# Designing a minibinder against a SAM-dependent methyltransferase

The target was a SAM-dependent methyltransferase from Bacillota.

Target sequence: MIPCSNRIQEILEWVNGDCIADIGCDHAYVVCNAILNHQSKKGYACDVAQGPLDNAKKTIEDNELSDFVSCRLLDGIQGLNEDVDQIIICGMGAKLIIDILSKGNLHSGLRFLLSSHKDDFILREYLRDHNIHIVREKMIYDNGHYYPILDCVVKDHIQDISTSQLHFGMNMKMDSTYLSYLDFEENKYKNILSKVNKPEFLEKIEYIKEIRTQRIS

Starting minibinder sequence: MSEEEKKGKKEIPEEERKQLVEYQKEVLEKLKERLEKGEDPDAVKIEKEHYVLPEDEEFEDFAQVVRTDEEVKGLYEEVAEIIRKKLQ

Every structure and binding effect described here was predicted by computation, not measured.

## Helix 2 and the interface loop

The first design combined E16R and K48T, and it was predicted to bind worse than the start. Binder E16, on helix 2, had formed a salt bridge with target K198, whereas binder K48 had no consistent partner. The variant could not be placed reliably on the target. Setting arginine beside a lysine probably turned attraction into repulsion, although neither change was tested alone.

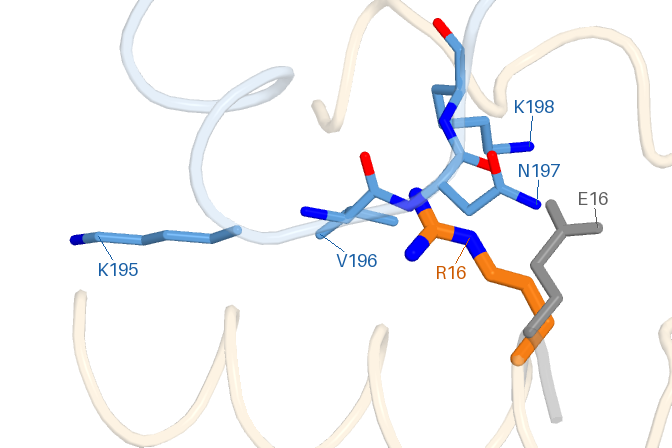
E16R near target N197 and K198, with the variant overlaid on the earlier pose, the old side chain gray, the new one orange and target residues blue. Dashes in these pictures mark polar contacts in a single prediction; a bond that most other predictions lack is treated as absent in the text.

Y23Q with E57W also ranked lower than the start. Binder Y23 had rested against target I192, K195 and V196, while binder E57, in the loop, paired with target K95 despite lying near the acidic D119. No dependable binding geometry emerged. Glutamine offers less nonpolar surface than tyrosine, and tryptophan cannot form a salt bridge, so either change could have contributed.

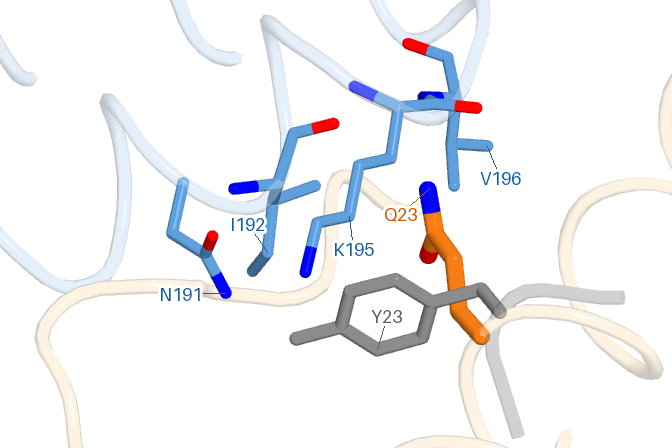
Y23Q among target I192, K195 and V196, with the variant overlaid on the earlier pose.

Together, Y23G, K48N and F59M were predicted to impair binding. Glycine removed the whole side chain at binder position 23, and methionine replaced a ring that had touched target K188, Y189 and F201. The modelled complex was too uncertain to show new contacts. Lost packing and glycine's tendency to destabilize helices were plausible causes.

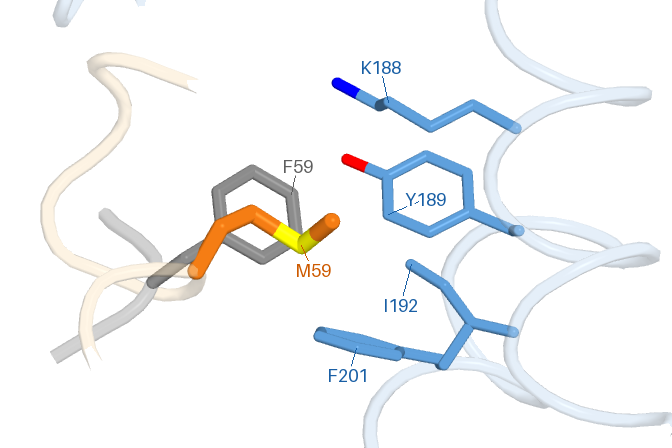
F59M beside target K188, Y189, I192 and F201.

The pair E26D and F59M was computed to be highly favorable and became the best design so far. Binder D26 kept the salt bridge to target K195 without the packing that glutamate had supplied. Binder M59 lay against target I192 and F201, giving up K188 and Y189. The binder also shifted, bringing its H50, Y51 and E55 against target H145, F184 and K118, respectively. That broader footprint may have explained the gain, but this comparison could not assign it to either change.

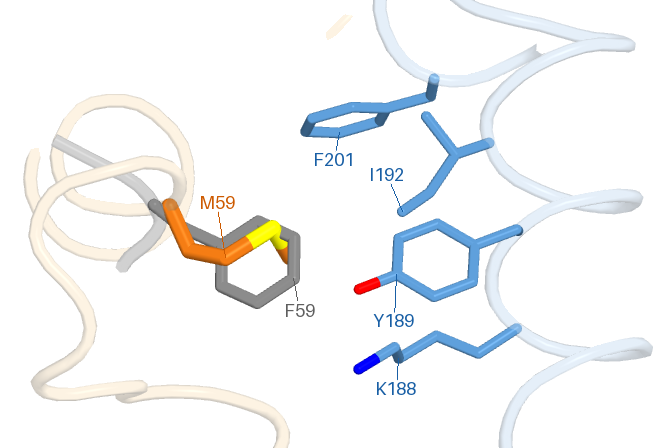
F59M with target K188, Y189, I192 and F201.

## Helix 3 and the surrounding polar contacts

Adding Q24L, D42Q and H50N was predicted to improve binding, and all three were carried forward. Binder positions 24 and 42 had no stable target contact before or after. On helix 3, H50 had leaned on target H145, whereas N50 hydrogen-bonded to that histidine and touched target F184. Binder E16 also gained packing against target K198, and binder K30 no longer sat near the like charge of target K195. The small amide seemed a good fit, though its effect was not isolated.

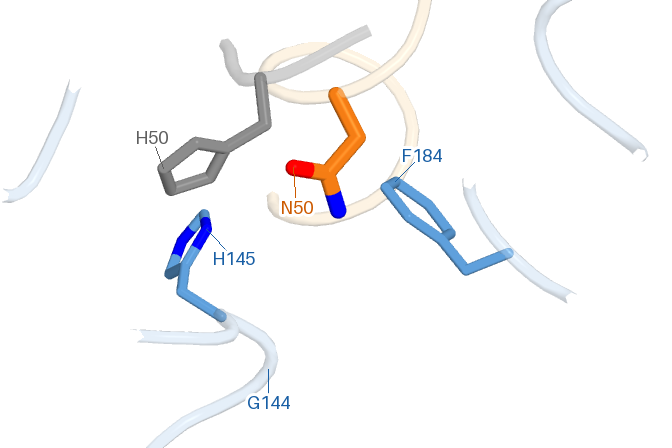
H50N near target G144, H145 and F184, with the old binder overlaid on the new pose.

A design carrying Q19D, I46N and N50F ranked far lower than the best design so far. Binder Q19 had touched target V196 and hydrogen-bonded to the N197 backbone, while binder I46 covered target G144. The variant found no convincing placement. Two packing residues had become more polar, and phenylalanine could not reproduce the hydrogen bond from binder N50 to target H145, so several losses may have added up.

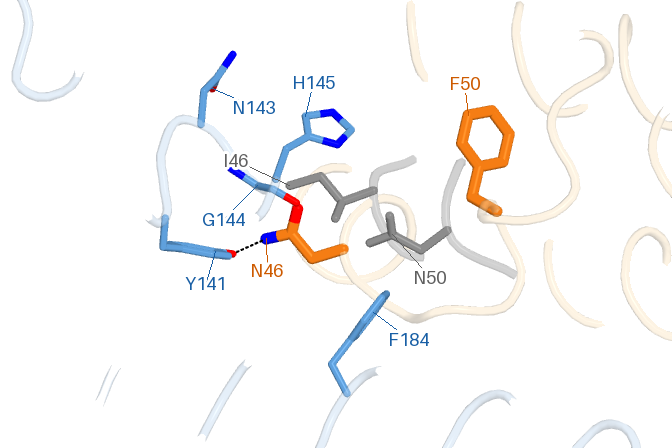
I46N and N50F beside target G144, H145 and F184.

Q19V and D61E together were predicted to bind much worse. Binder V19 still touched target V196 but lost the hydrogen bond to the N197 backbone. Binder E61 preserved aspartate's salt bridge to target K198, while binder E16 stopped packing against that lysine. The missing hydrogen bond was one likely cost, and the longer acid may also have disturbed the arrangement around the lysine.

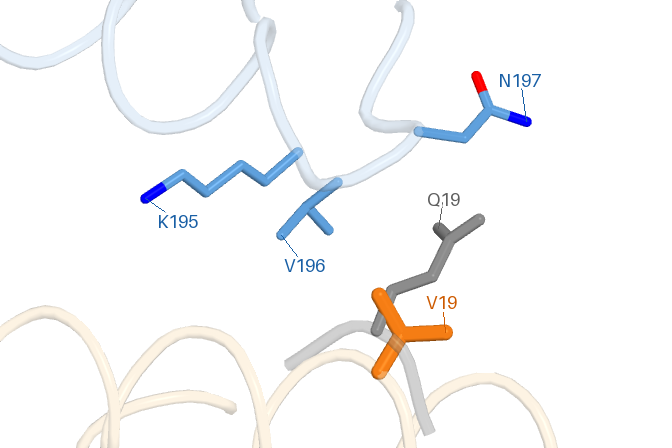
Q19V near target K195, V196 and N197.

The combination of E16R, E55R and E58D was computed to be strongly unfavorable. Binder R16 gained a salt bridge to target E200 and a hydrogen bond to the N197 backbone, but now faced K198 with a like charge. Binder R55 left target K118 for hydrogen bonds to H145 and the H117 backbone. Binder D58 kept the bridge to target K204 and added a backbone hydrogen bond to K198.

Elsewhere, binder D56 and D61 came near target E185 and E200, respectively, and binder F62 lost contact with target F201. Repulsion and lost packing apparently outweighed the new bonds.

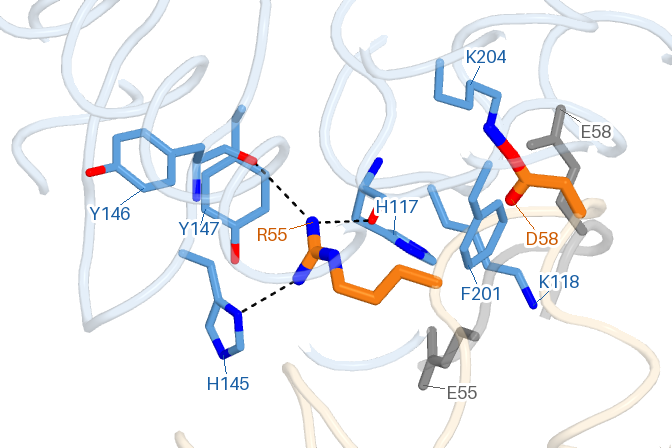
E58D and E55R with target H117, K118, H145 and K204.

On its own, Y51F was predicted to be harmless, ranking about level with the best design so far, and it was not retained. Both rings lay against target F184 and K188. This suggested that the ring supplied the contact at binder position 51 and that the hydroxyl added little.

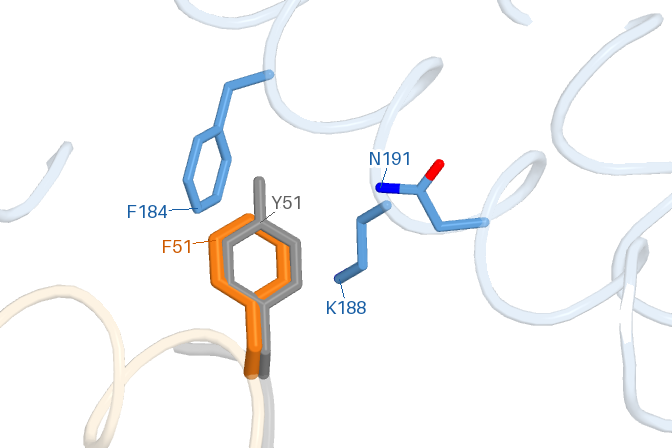
Y51F against target F184 and K188.

## The loop between helices 3 and 4

M59F, which restored the starting residue, was predicted to be helpful and was kept. Binder F59 held on to target F201 and exchanged I192 for K188. The design ranked higher even though binder L20 lost its contact with target V196, and binder F62 lost those with target K198 and F201. A flat ring may have suited the neighboring phenylalanine and the lysine's hydrocarbon stem better than flexible methionine did. The result also hinted that E26D lay behind the earlier large gain, although the surrounding sequence had since changed.

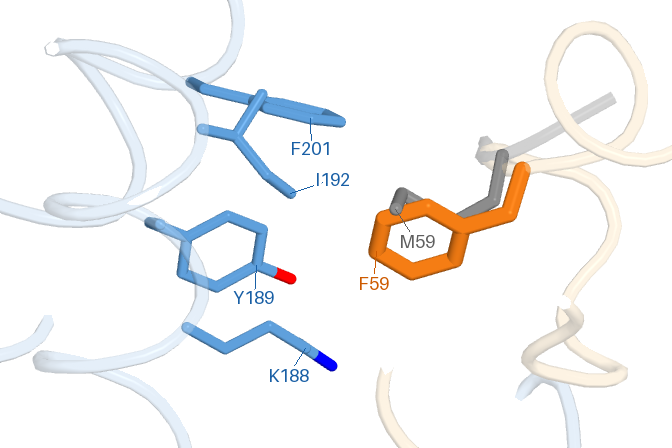
M59F among target K188, Y189, I192 and F201.

With D56N and F62L, the next design was predicted to bind worse. Binder N56 kept the hydrogen bond to the backbone of target D119 and packed against it without aspartate's like charge. Binder L62, however, only grazed target I192, where phenylalanine had made fuller contact, and binder E58 came near the acidic target E185. These costs may have exceeded both the relief at position 56 and the new packing from binder L20 and D26.

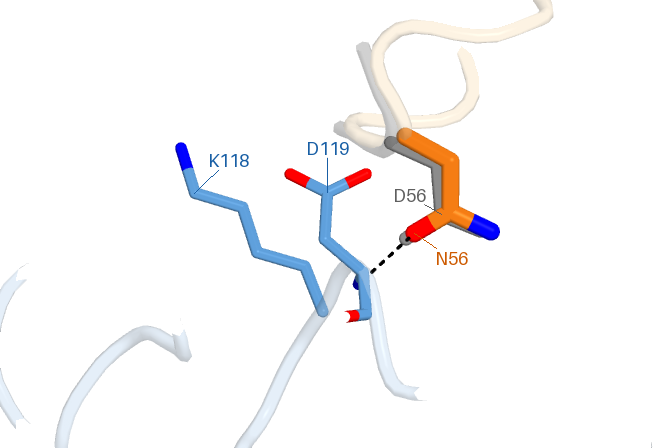
D56N beside target K118 and D119.

E57D, E58Q and D61Y were jointly predicted to impair binding severely. The original binder acids had formed salt bridges with target K95, K204 and K198, respectively, and binder E58 had also hydrogen-bonded to target Y189. No reliable complex was obtained. Shortening one acid and replacing the others with neutral residues probably weakened the match to this lysine-rich surface.

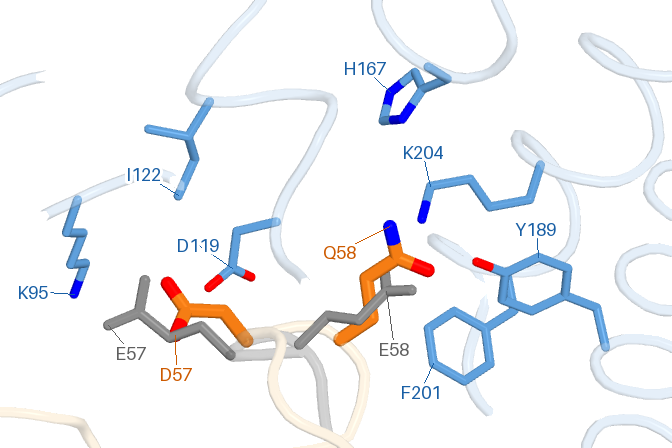
E58Q and E57D near target K95, D119, Y189 and K204, with the variant overlaid on the earlier pose.

## Helix 3 and the adjoining loop

The single change I46R was computed to be unfavorable. Binder R46 lay against target G144 just as isoleucine had, so the contacts did not explain the decline. One possibility was that the backbone exposed at a glycine is better covered by a compact nonpolar group than by a long, charged one.

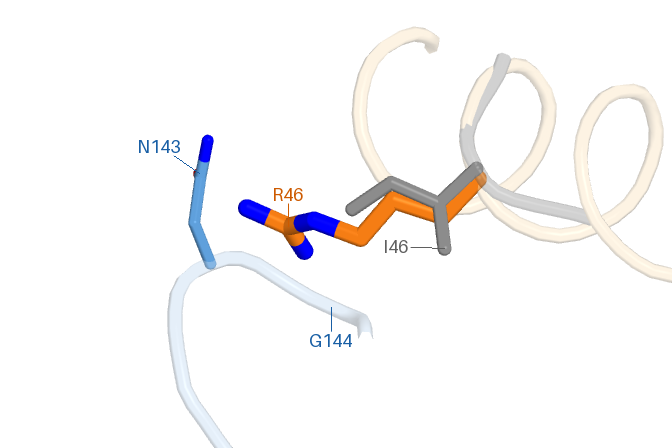
I46R beside target N143 and G144.

Introducing Y51G, E55D and E57Y gave a design that ranked much lower. Binder Y51 had covered target F184 and K188, and binder E55 had rested on target K118. Binder E57 had made a salt bridge to target K95 and a backbone hydrogen bond to D119. The variant's position on the target was uncertain, but removal of the ring at 51 and the charge at 57 offered reasonable explanations.

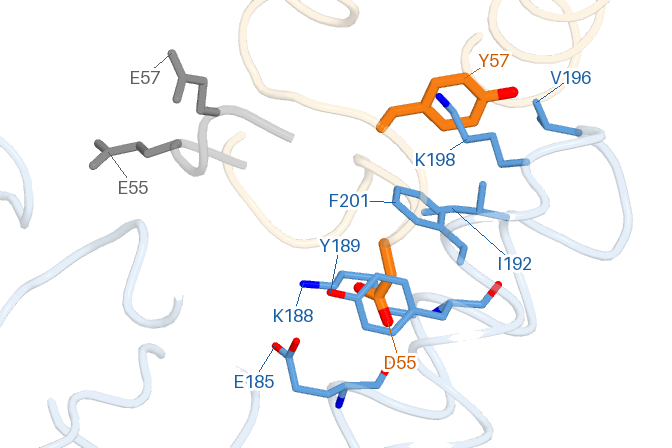
E57Y and E55D, with the variant overlaid on the earlier pose and target residues including K188, Y189, I192 and F201.

D56W with E58Y was predicted to be very harmful. Binder D56 had hydrogen-bonded to the backbone of target D119, and binder E58 had engaged target Y189 and K204. New contacts could not be assigned with confidence. The bulky rings may have fitted poorly into this polar stretch, and tyrosine could not replace the salt bridge.

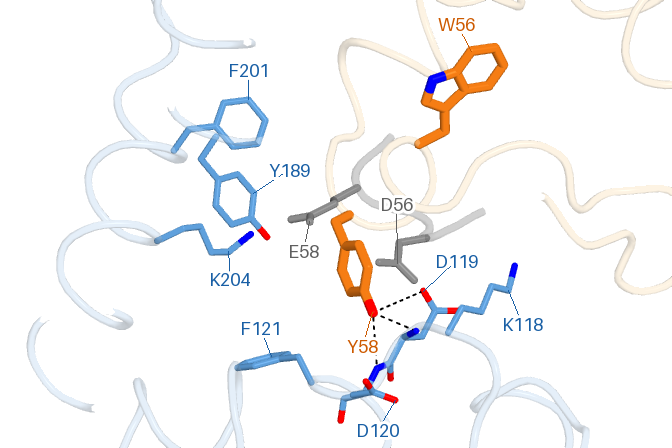
E58Y and D56W near target K118, D119, Y189 and K204.

The design with I46F and N50H was predicted to bind far worse than the best design so far. Binder F46 reached beyond target G144 to Y146 and F184, and binder L20, F59 and F62 all gained packing. Binder H50 still hydrogen-bonded to target H145 and touched F184, but lacked asparagine's hydrogen bond to the G144 backbone. That loss, or crowding between two larger side chains, may have mattered more than the added packing, though the contacts did not clearly account for so large a drop.

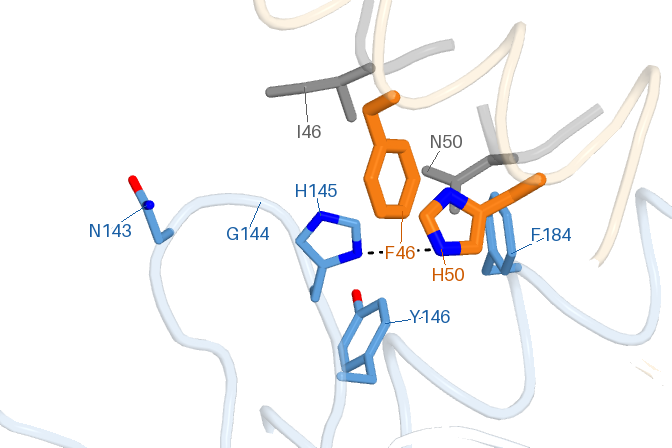
N50H and I46F with target G144, H145, Y146 and F184.

## The interface as a whole

The best design overall was the one produced by M59F, and it ranked far higher than the start. It carried Q24L, E26D, D42Q and H50N, with position 59 back at phenylalanine, and its interface was predicted with confidence.

Final sequence: MSEEEKKGKKEIPEEERKQLVEYLKDVLEKLKERLEKGEDPQAVKIEKENYVLPEDEEFEDFAQVVRTDEEVKGLYEEVAEIIRKKLQ

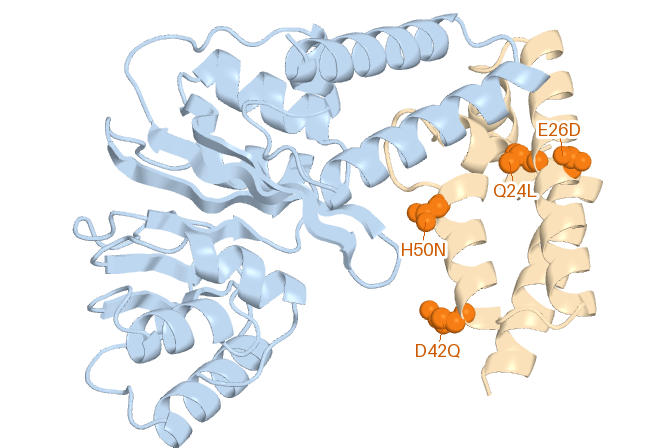
The whole final complex, with the target pale blue, the binder pale orange and side chains that differ from the start as orange spheres.

The predictions favored a binder that met the target's nonpolar patches with aromatic rings. Binder Y23 covered target I192 and V196, Y51 met target F184 and K188, F59 met target K188 and F201, and F62 touched target I192. Single changes showed a preference for phenylalanine over methionine at 59 and isoleucine over arginine at 46, while either tyrosine or phenylalanine served at 51.

Around these rings, the predictions favored acids facing lysines: binder E16 and D61 with target K198, E57 with target K95, and E58 with target K204. They also favored amides at binder Q19, for the backbone of target N197, and at N50, for target G144 and H145. These preferences rested on combined changes and were less certain. So was the case for binder D26, which arrived with the largest gain but had no steady contact in the final complex.

The changes to avoid, according to the predictions, were those that put positive charge beside target K198, removed the paired acids, stripped away interface rings, or introduced bulky rings at binder positions 46, 50 and 56 to 58.